Mutations in a minibinder against a TetR family regulator

A phenylalanine, with hydroxyl-bearing residues and lysines nearby, marks the binding site on this target, a TetR family transcriptional regulator from Bacillota. The binder is a 94-residue minibinder. All structures and binding changes here are computed predictions, and none is measured.

Target sequence: MGKREDILNATLDLITEEGLQSITFSKIFKRANVGSATFYHYFDNKEVLVNELYKNTSKQMSEFVIKDYDIAATLYEKFRFFLKKTADFAISHPNELWFLENYAHSPFISEEIRNAVDPTISEFINIIAEGQRQGIIKDMNPVVCFQIVGGSILFVIRGHLSNKYPLSDSEIQQTIEVCWKGIKV

Starting binder: SAEKERLKANLLSALKKIQEARAAGDKELTDKYFDEFYDAAIDIEEFFDARGMAKAIEVLEDAWLSAGKMKNEGDYTDEELLEQVNKIVEAVNS

That phenylalanine is the target's Phe25. From binder helix 2, Tyr38 rests against target Ser36, Glu45 meets Thr24, Phe25 and Ser26, and Asp49 pairs with Lys27. From binder helix 3, Ile57 contacts target Thr24, Glu61 engages Phe25 and Lys46, Trp64 lies against Phe25 and Phe29, and Leu65 reaches Tyr40 and Asn45. Each variant is built from and compared with the parent, meaning the best design so far.

1. According to the prediction, the N72L variant binds the target better than the parent. Asn72, on binder helix 3, only grazes target Tyr40, and Leu72 has no consistent target contact, so the contacts do not explain the gain. Leucine's greater preference for helices may contribute. N72L is carried forward.

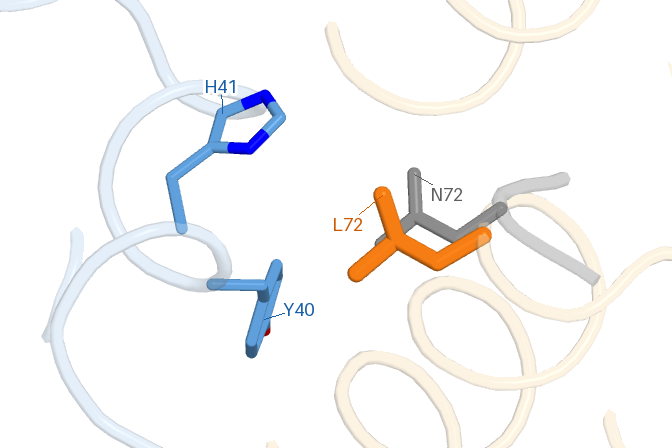
N72L near target Tyr40 and His41, with the old side chain gray, the new one orange and target residues blue. Here and below, any dashes link polar atoms that lie close in one sampled model; the description keeps to bonds found in a majority of the models.

2. Introducing E46D and E61I into the binder sharply lowers its predicted affinity. In the parent, Glu46 on helix 2 brushes target Ser26, while Glu61 on helix 3 lies against target Phe25, hydrogen-bonds to its backbone and forms a salt bridge with Lys46. The variant cannot be placed reliably. Isoleucine can make neither polar interaction, a plausible cause, but the two mutations are not separated here. Neither is kept.

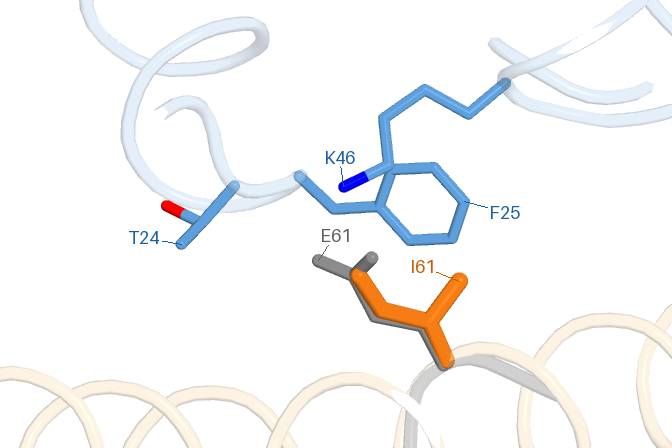
E61I, overlaid on the parent's pose, with target Thr24, Phe25 and Lys46.

3. With G68W, modelled binding deteriorates greatly versus the parent. Gly68, on binder helix 3, makes marginal contact with target Tyr40, and the variant has no dependable bound structure. The helix probably passes too close to the target here to accommodate an indole ring. Glycine stays.

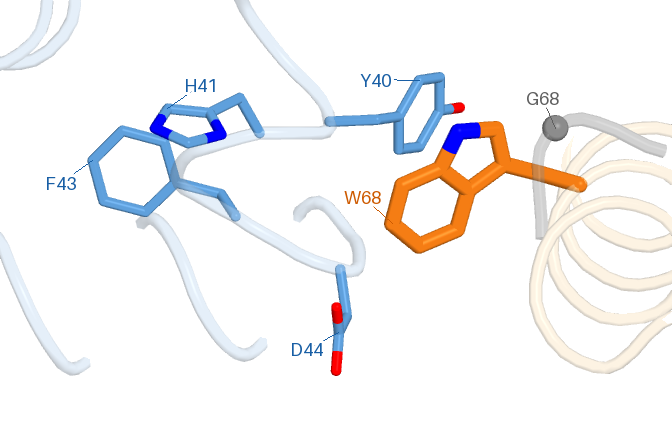
G68W with target Tyr40, His41, Phe43 and Asp44.

4. For K69N, the computed binding verdict is unfavorable. Lys69, on binder helix 3, sits just within reach of target Asp44. The variant's placement is uncertain, but a shorter, neutral side chain may give up a loose attraction to that carboxylate. The parent is unchanged.

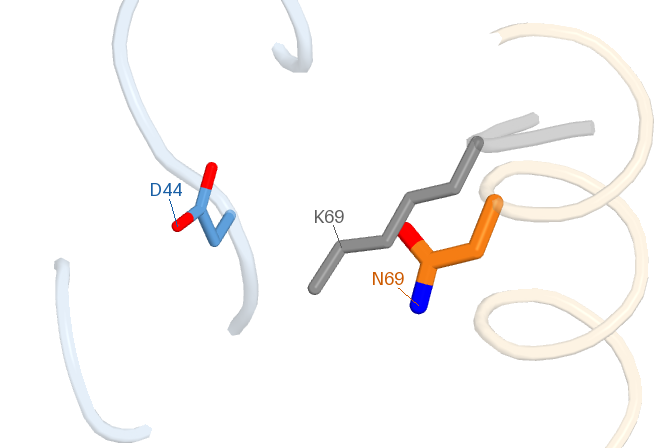
K69N with target Asp44.

5. Predicted affinity for E45L with E46G is severely compromised. On binder helix 2, Glu45 rests on target Thr24 and hydrogen-bonds to both the backbone and side chain of Ser26, which binder Glu46 only skims. No reliable complex emerges for the variant. Leucine cannot accept those hydrogen bonds and glycine may loosen the helix, so either mutation could be responsible. Both are dropped.

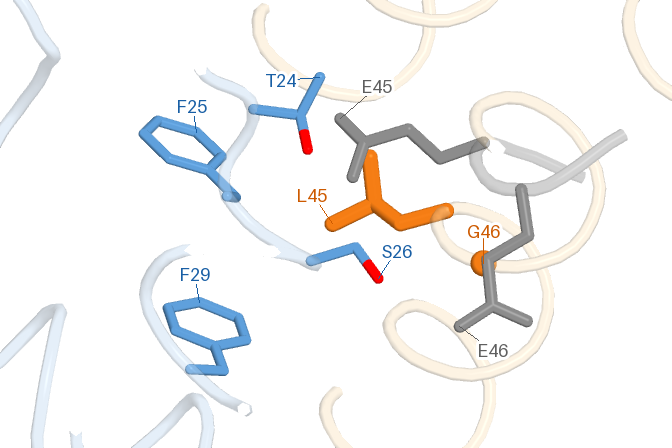
E45L and E46G with target Thr24, Phe25, Ser26 and Phe29.

6. Variant K69E behaves in the model as a much weaker binder than the parent. The lysine that lightly contacts target Asp44 becomes an acid, and the binding geometry is left unresolved. Lysine ranks above neutral asparagine and far above glutamate, an order that suggests attraction to Asp44 turning into repulsion. Lys69 remains.

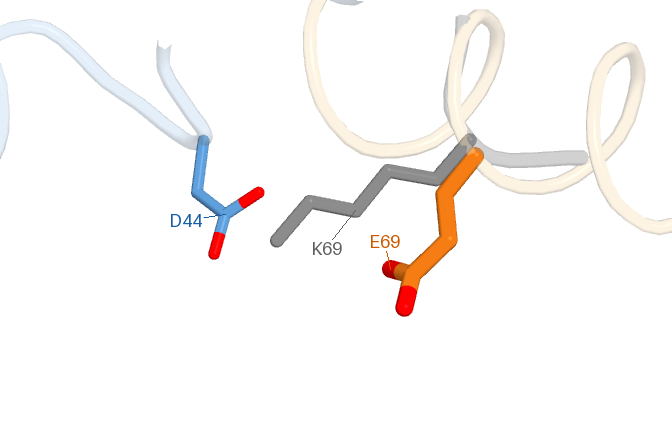
K69E, overlaid on the parent's pose, with target Asp44.

7. The E61K variant is predicted to bind far worse than the parent. It removes the binder carboxylate that accepts a hydrogen bond from the target Phe25 backbone and pairs with Lys46. Its own contacts cannot be assigned with confidence, but lysine cannot accept that bond and would probably repel Lys46. The mutation is rejected.

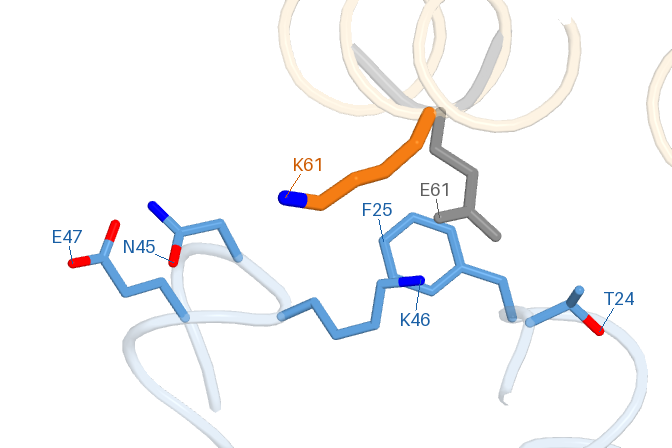
K61 from E61K, overlaid on the parent's pose, with target Thr24, Phe25, Asn45, Lys46 and Glu47.

8. Introducing E46D and K71H raises the binder's predicted affinity. Where Glu46 only grazes target Ser26, the shorter Asp46 hydrogen-bonds to it. Binder position 71, on helix 3, has no stable target contact as lysine or histidine. Elsewhere, binder Trp64 gains a hydrogen bond to target Ser36, and binder Glu45 loses its bond to the Ser26 side chain. Asp46 offers the more visible explanation, but neither mutation is tested alone. Both are carried forward.

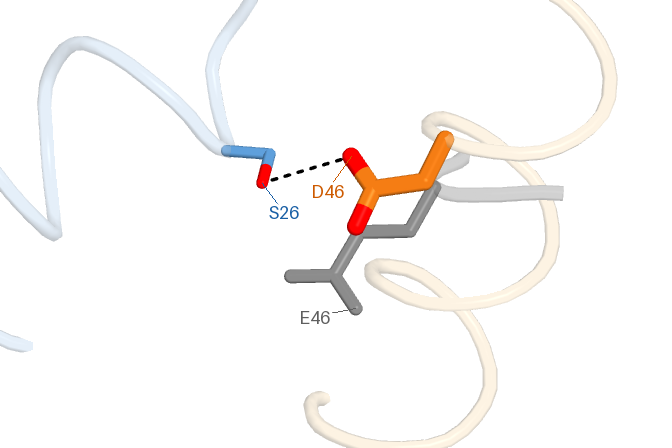
E46D with target Ser26.

9. With D49T, computed binding deteriorates versus the parent. Asp49, on binder helix 2, forms a salt bridge with target Lys27, whereas Thr49 makes only glancing contact with Thr24 and Lys27. Binder Glu45 also loses its packing against target Phe25. The missing charge pair is the likely cost, and Asp49 stays.

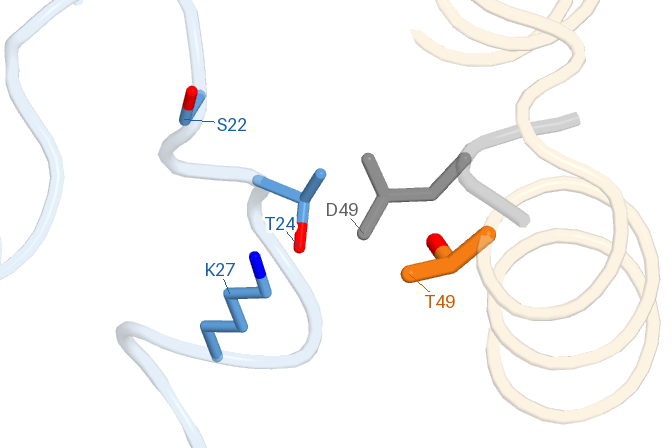
D49T with target Ser22, Thr24 and Lys27.

10. For E61D, the predicted binding verdict is strongly unfavorable. Binder Asp61 keeps the salt bridge to target Lys46 and still touches Phe25, but loses the Phe25 backbone hydrogen bond and the packing against Lys46. A new contact between binder Asp49 and target Thr24 does not make up the difference. Charge alone appears insufficient: the reach of glutamate's extra methylene seems to matter too. Glu61 is retained.

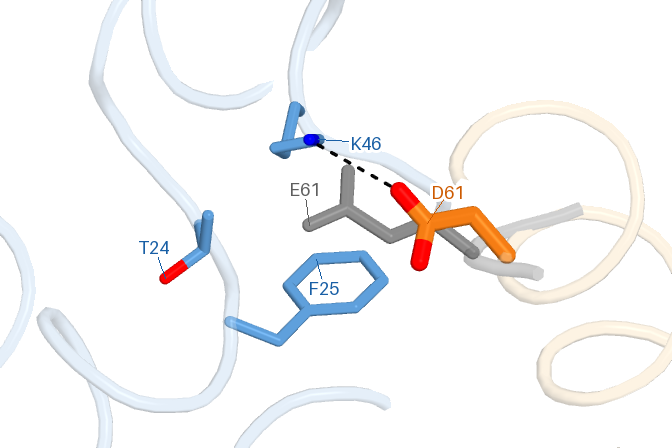
E61D with target Thr24, Phe25 and Lys46.

11. Modelled affinity for E61R is heavily compromised. Glu61's contacts with target Phe25 and Lys46 give way to a complex too uncertain to interpret. Arginine has length, but it is positive and cannot accept the backbone hydrogen bond. Every replacement tried at this binder position lacks glutamate's charge, its reach or both, which may explain their shared outcome. The parent stands.

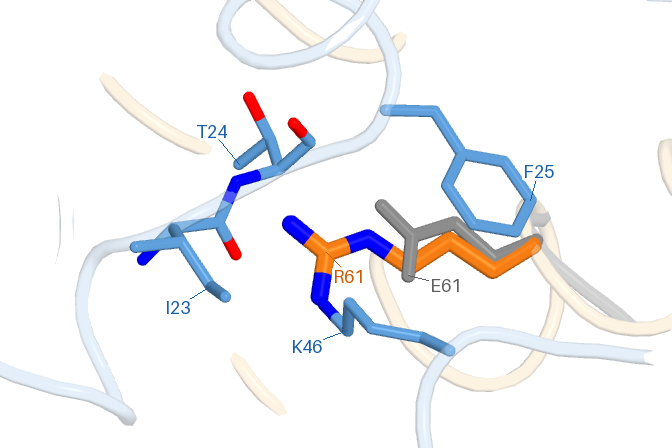
E61R, overlaid on the parent's pose, with target Ile23, Thr24, Phe25 and Lys46.

12. Variant W64L behaves in the prediction as a binder roughly equivalent to the parent. Trp64, on binder helix 3, lies against target Phe25, Phe29 and Ser36 and hydrogen-bonds to Ser36. Leu64 merely brushes Phe25 and Tyr40. However, binder Ile42 now settles against target Phe25, Ser26 and Phe29, which may compensate for the missing ring. The parent keeps Trp64.

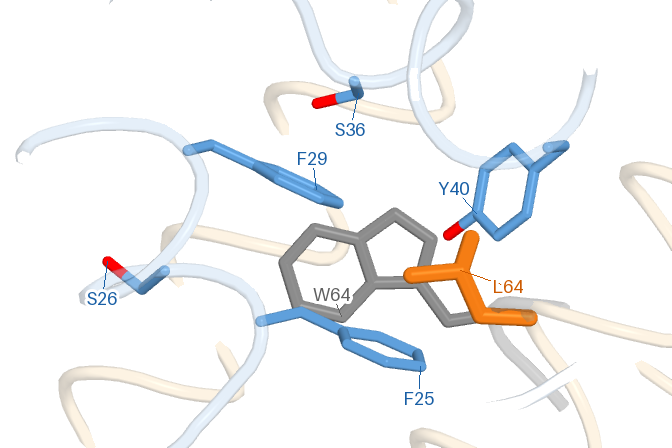
W64L with target Phe25, Ser26, Phe29, Ser36 and Tyr40.

13. According to the prediction, the E45K variant binds far worse than the parent. Binder Glu45 sits against target Thr24 and Phe25 and hydrogen-bonds to the backbone of Phe25 and Ser26. These two residues begin a helix, where free amide groups favor a negative partner. The variant has no trustworthy placement, but lysine is presumably a poor match for those donors. It is not kept.

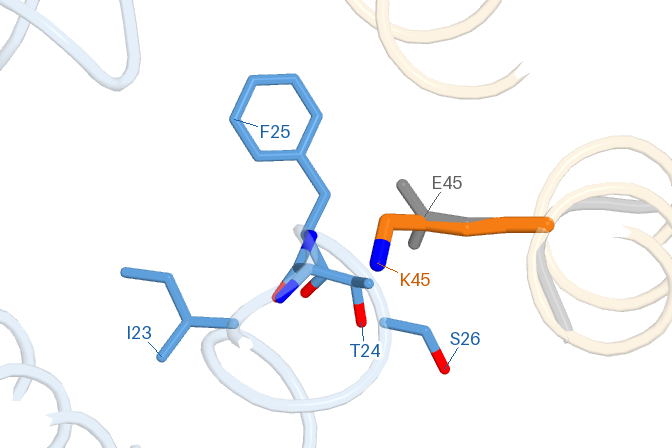
E45K, overlaid on the parent's pose, with target Ile23, Thr24, Phe25 and Ser26.

14. Introducing E45G greatly lowers the binder's expected affinity. Glycine leaves no side chain to meet target Thr24 or the backbone of Phae25 and Ser26, and the bound arrangement is uncertain. Since no positive charge is added, losing the carboxylate may be enough to explain the results at this position, although glycine could also weaken the helix. Glu45 stays.

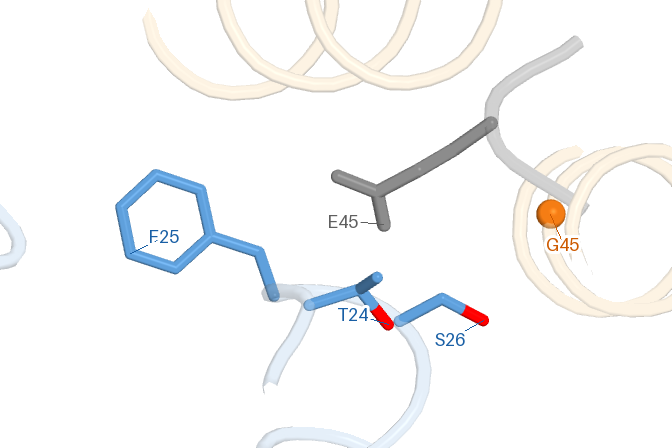
E45G with target Thr24, Phe25 and Ser26.

15. With I42Y, predicted binding declines versus the parent. Ile42, on binder helix 2, scarcely reaches target Ser26, while Tyr42 presses against Ser26 and Phe29. The hydrogen bond to the Ser26 side chain passes from binder Asp46 back to Glu45. The larger ring may disturb this polar network, though the contacts do not settle the cause. Ile42 is retained.

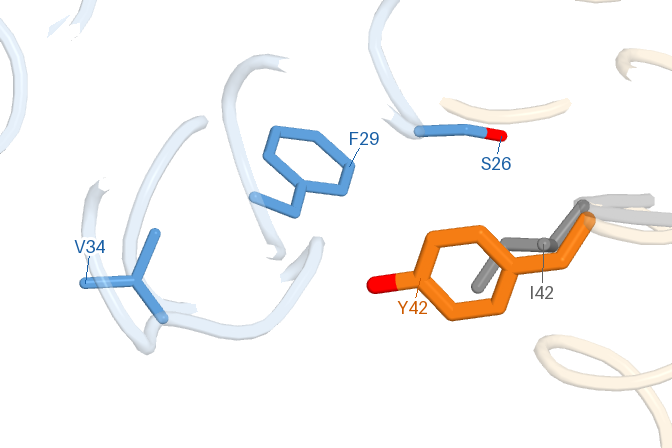
I42Y with target Ser26, Phe29 and Val34.

16. For Y38D, the computed binding verdict is strongly favorable. Tyr38, on binder helix 2, simply rests on target Ser36. Asp38 sits against Gly35 and hydrogen-bonds to both the backbone and hydroxyl of Ser36. That serine begins another target helix, so capping by a short carboxylate probably explains the gain. Binder Ile42 gains packing with target Ser26 and Lys30, binder Glu45 shifts its packing from Phe25 to Ser26, and binder Trp64 releases Ser36. Y38D is carried forward.

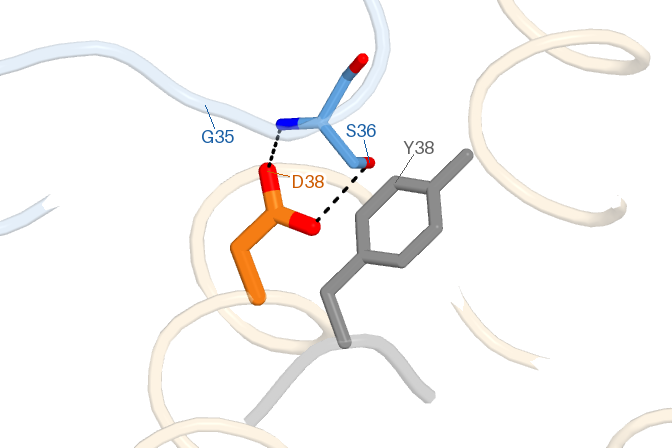
Y38D with target Gly35 and Ser36.

The best design overall is variant 16, which carries Y38D, E46D, K71H and N72L. It is predicted to bind far better than the start, and its interface is modelled with confidence.

Final binder: SAEKERLKANLLSALKKIQEARAAGDKELTDKYFDEFDDAAIDIEDFFDARGMAKAIEVLEDAWLSAGKMHLEGDYTDEELLEQVNKIVEAVNS

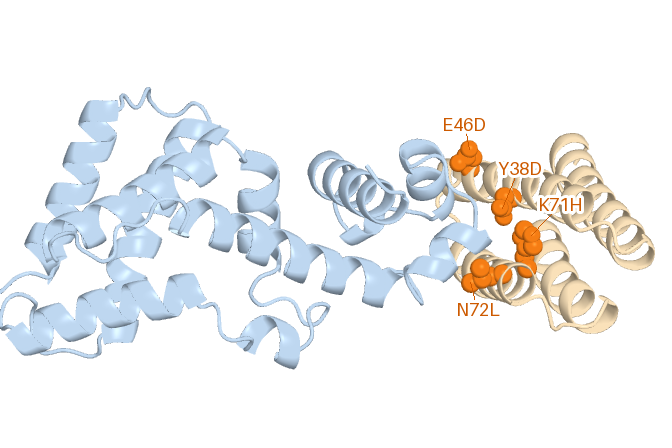
The whole final complex, with the target pale blue, the binder pale orange and side chains that differ from the start as orange spheres.

The predictions favor, above all, carboxylates facing the starts of the target's helices. Binder Asp38 serves target Ser36, Glu45 meets the backbone of Phe25 and Ser26, and Glu61 spans the Phe25 backbone and Lys46. Binder Asp49 adds a salt bridge to target Lys27. Binder Asp46 bonds to target Ser26 and pairs with Lys30, although its benefit is seen only alongside K71H.

Packing surrounds these polar anchors. Binder Ile42 meets target Ser26 and Lys30, Ile57 meets Thr24, and Leu65 meets Phe25, Phe39, Tyr40 and Asn45. Binder Trp64 covers target Phe25 and Phe29, though leucine does about as well in the parent where it is tried. In the final complex, binder Lys69 also rests on target Tyr40, His71 on Ala37, and Leu72 on Ala37, Tyr40 and His41.

The predictions disfavor removing or reversing the charge at binder positions 45 and 61, shortening Glu61, and replacing Asp49 with threonine. They also argue against large aromatic rings at positions 42 and 68, and against exchanging Lys69 for a neutral or, especially, an acidic side chain near target Asp44.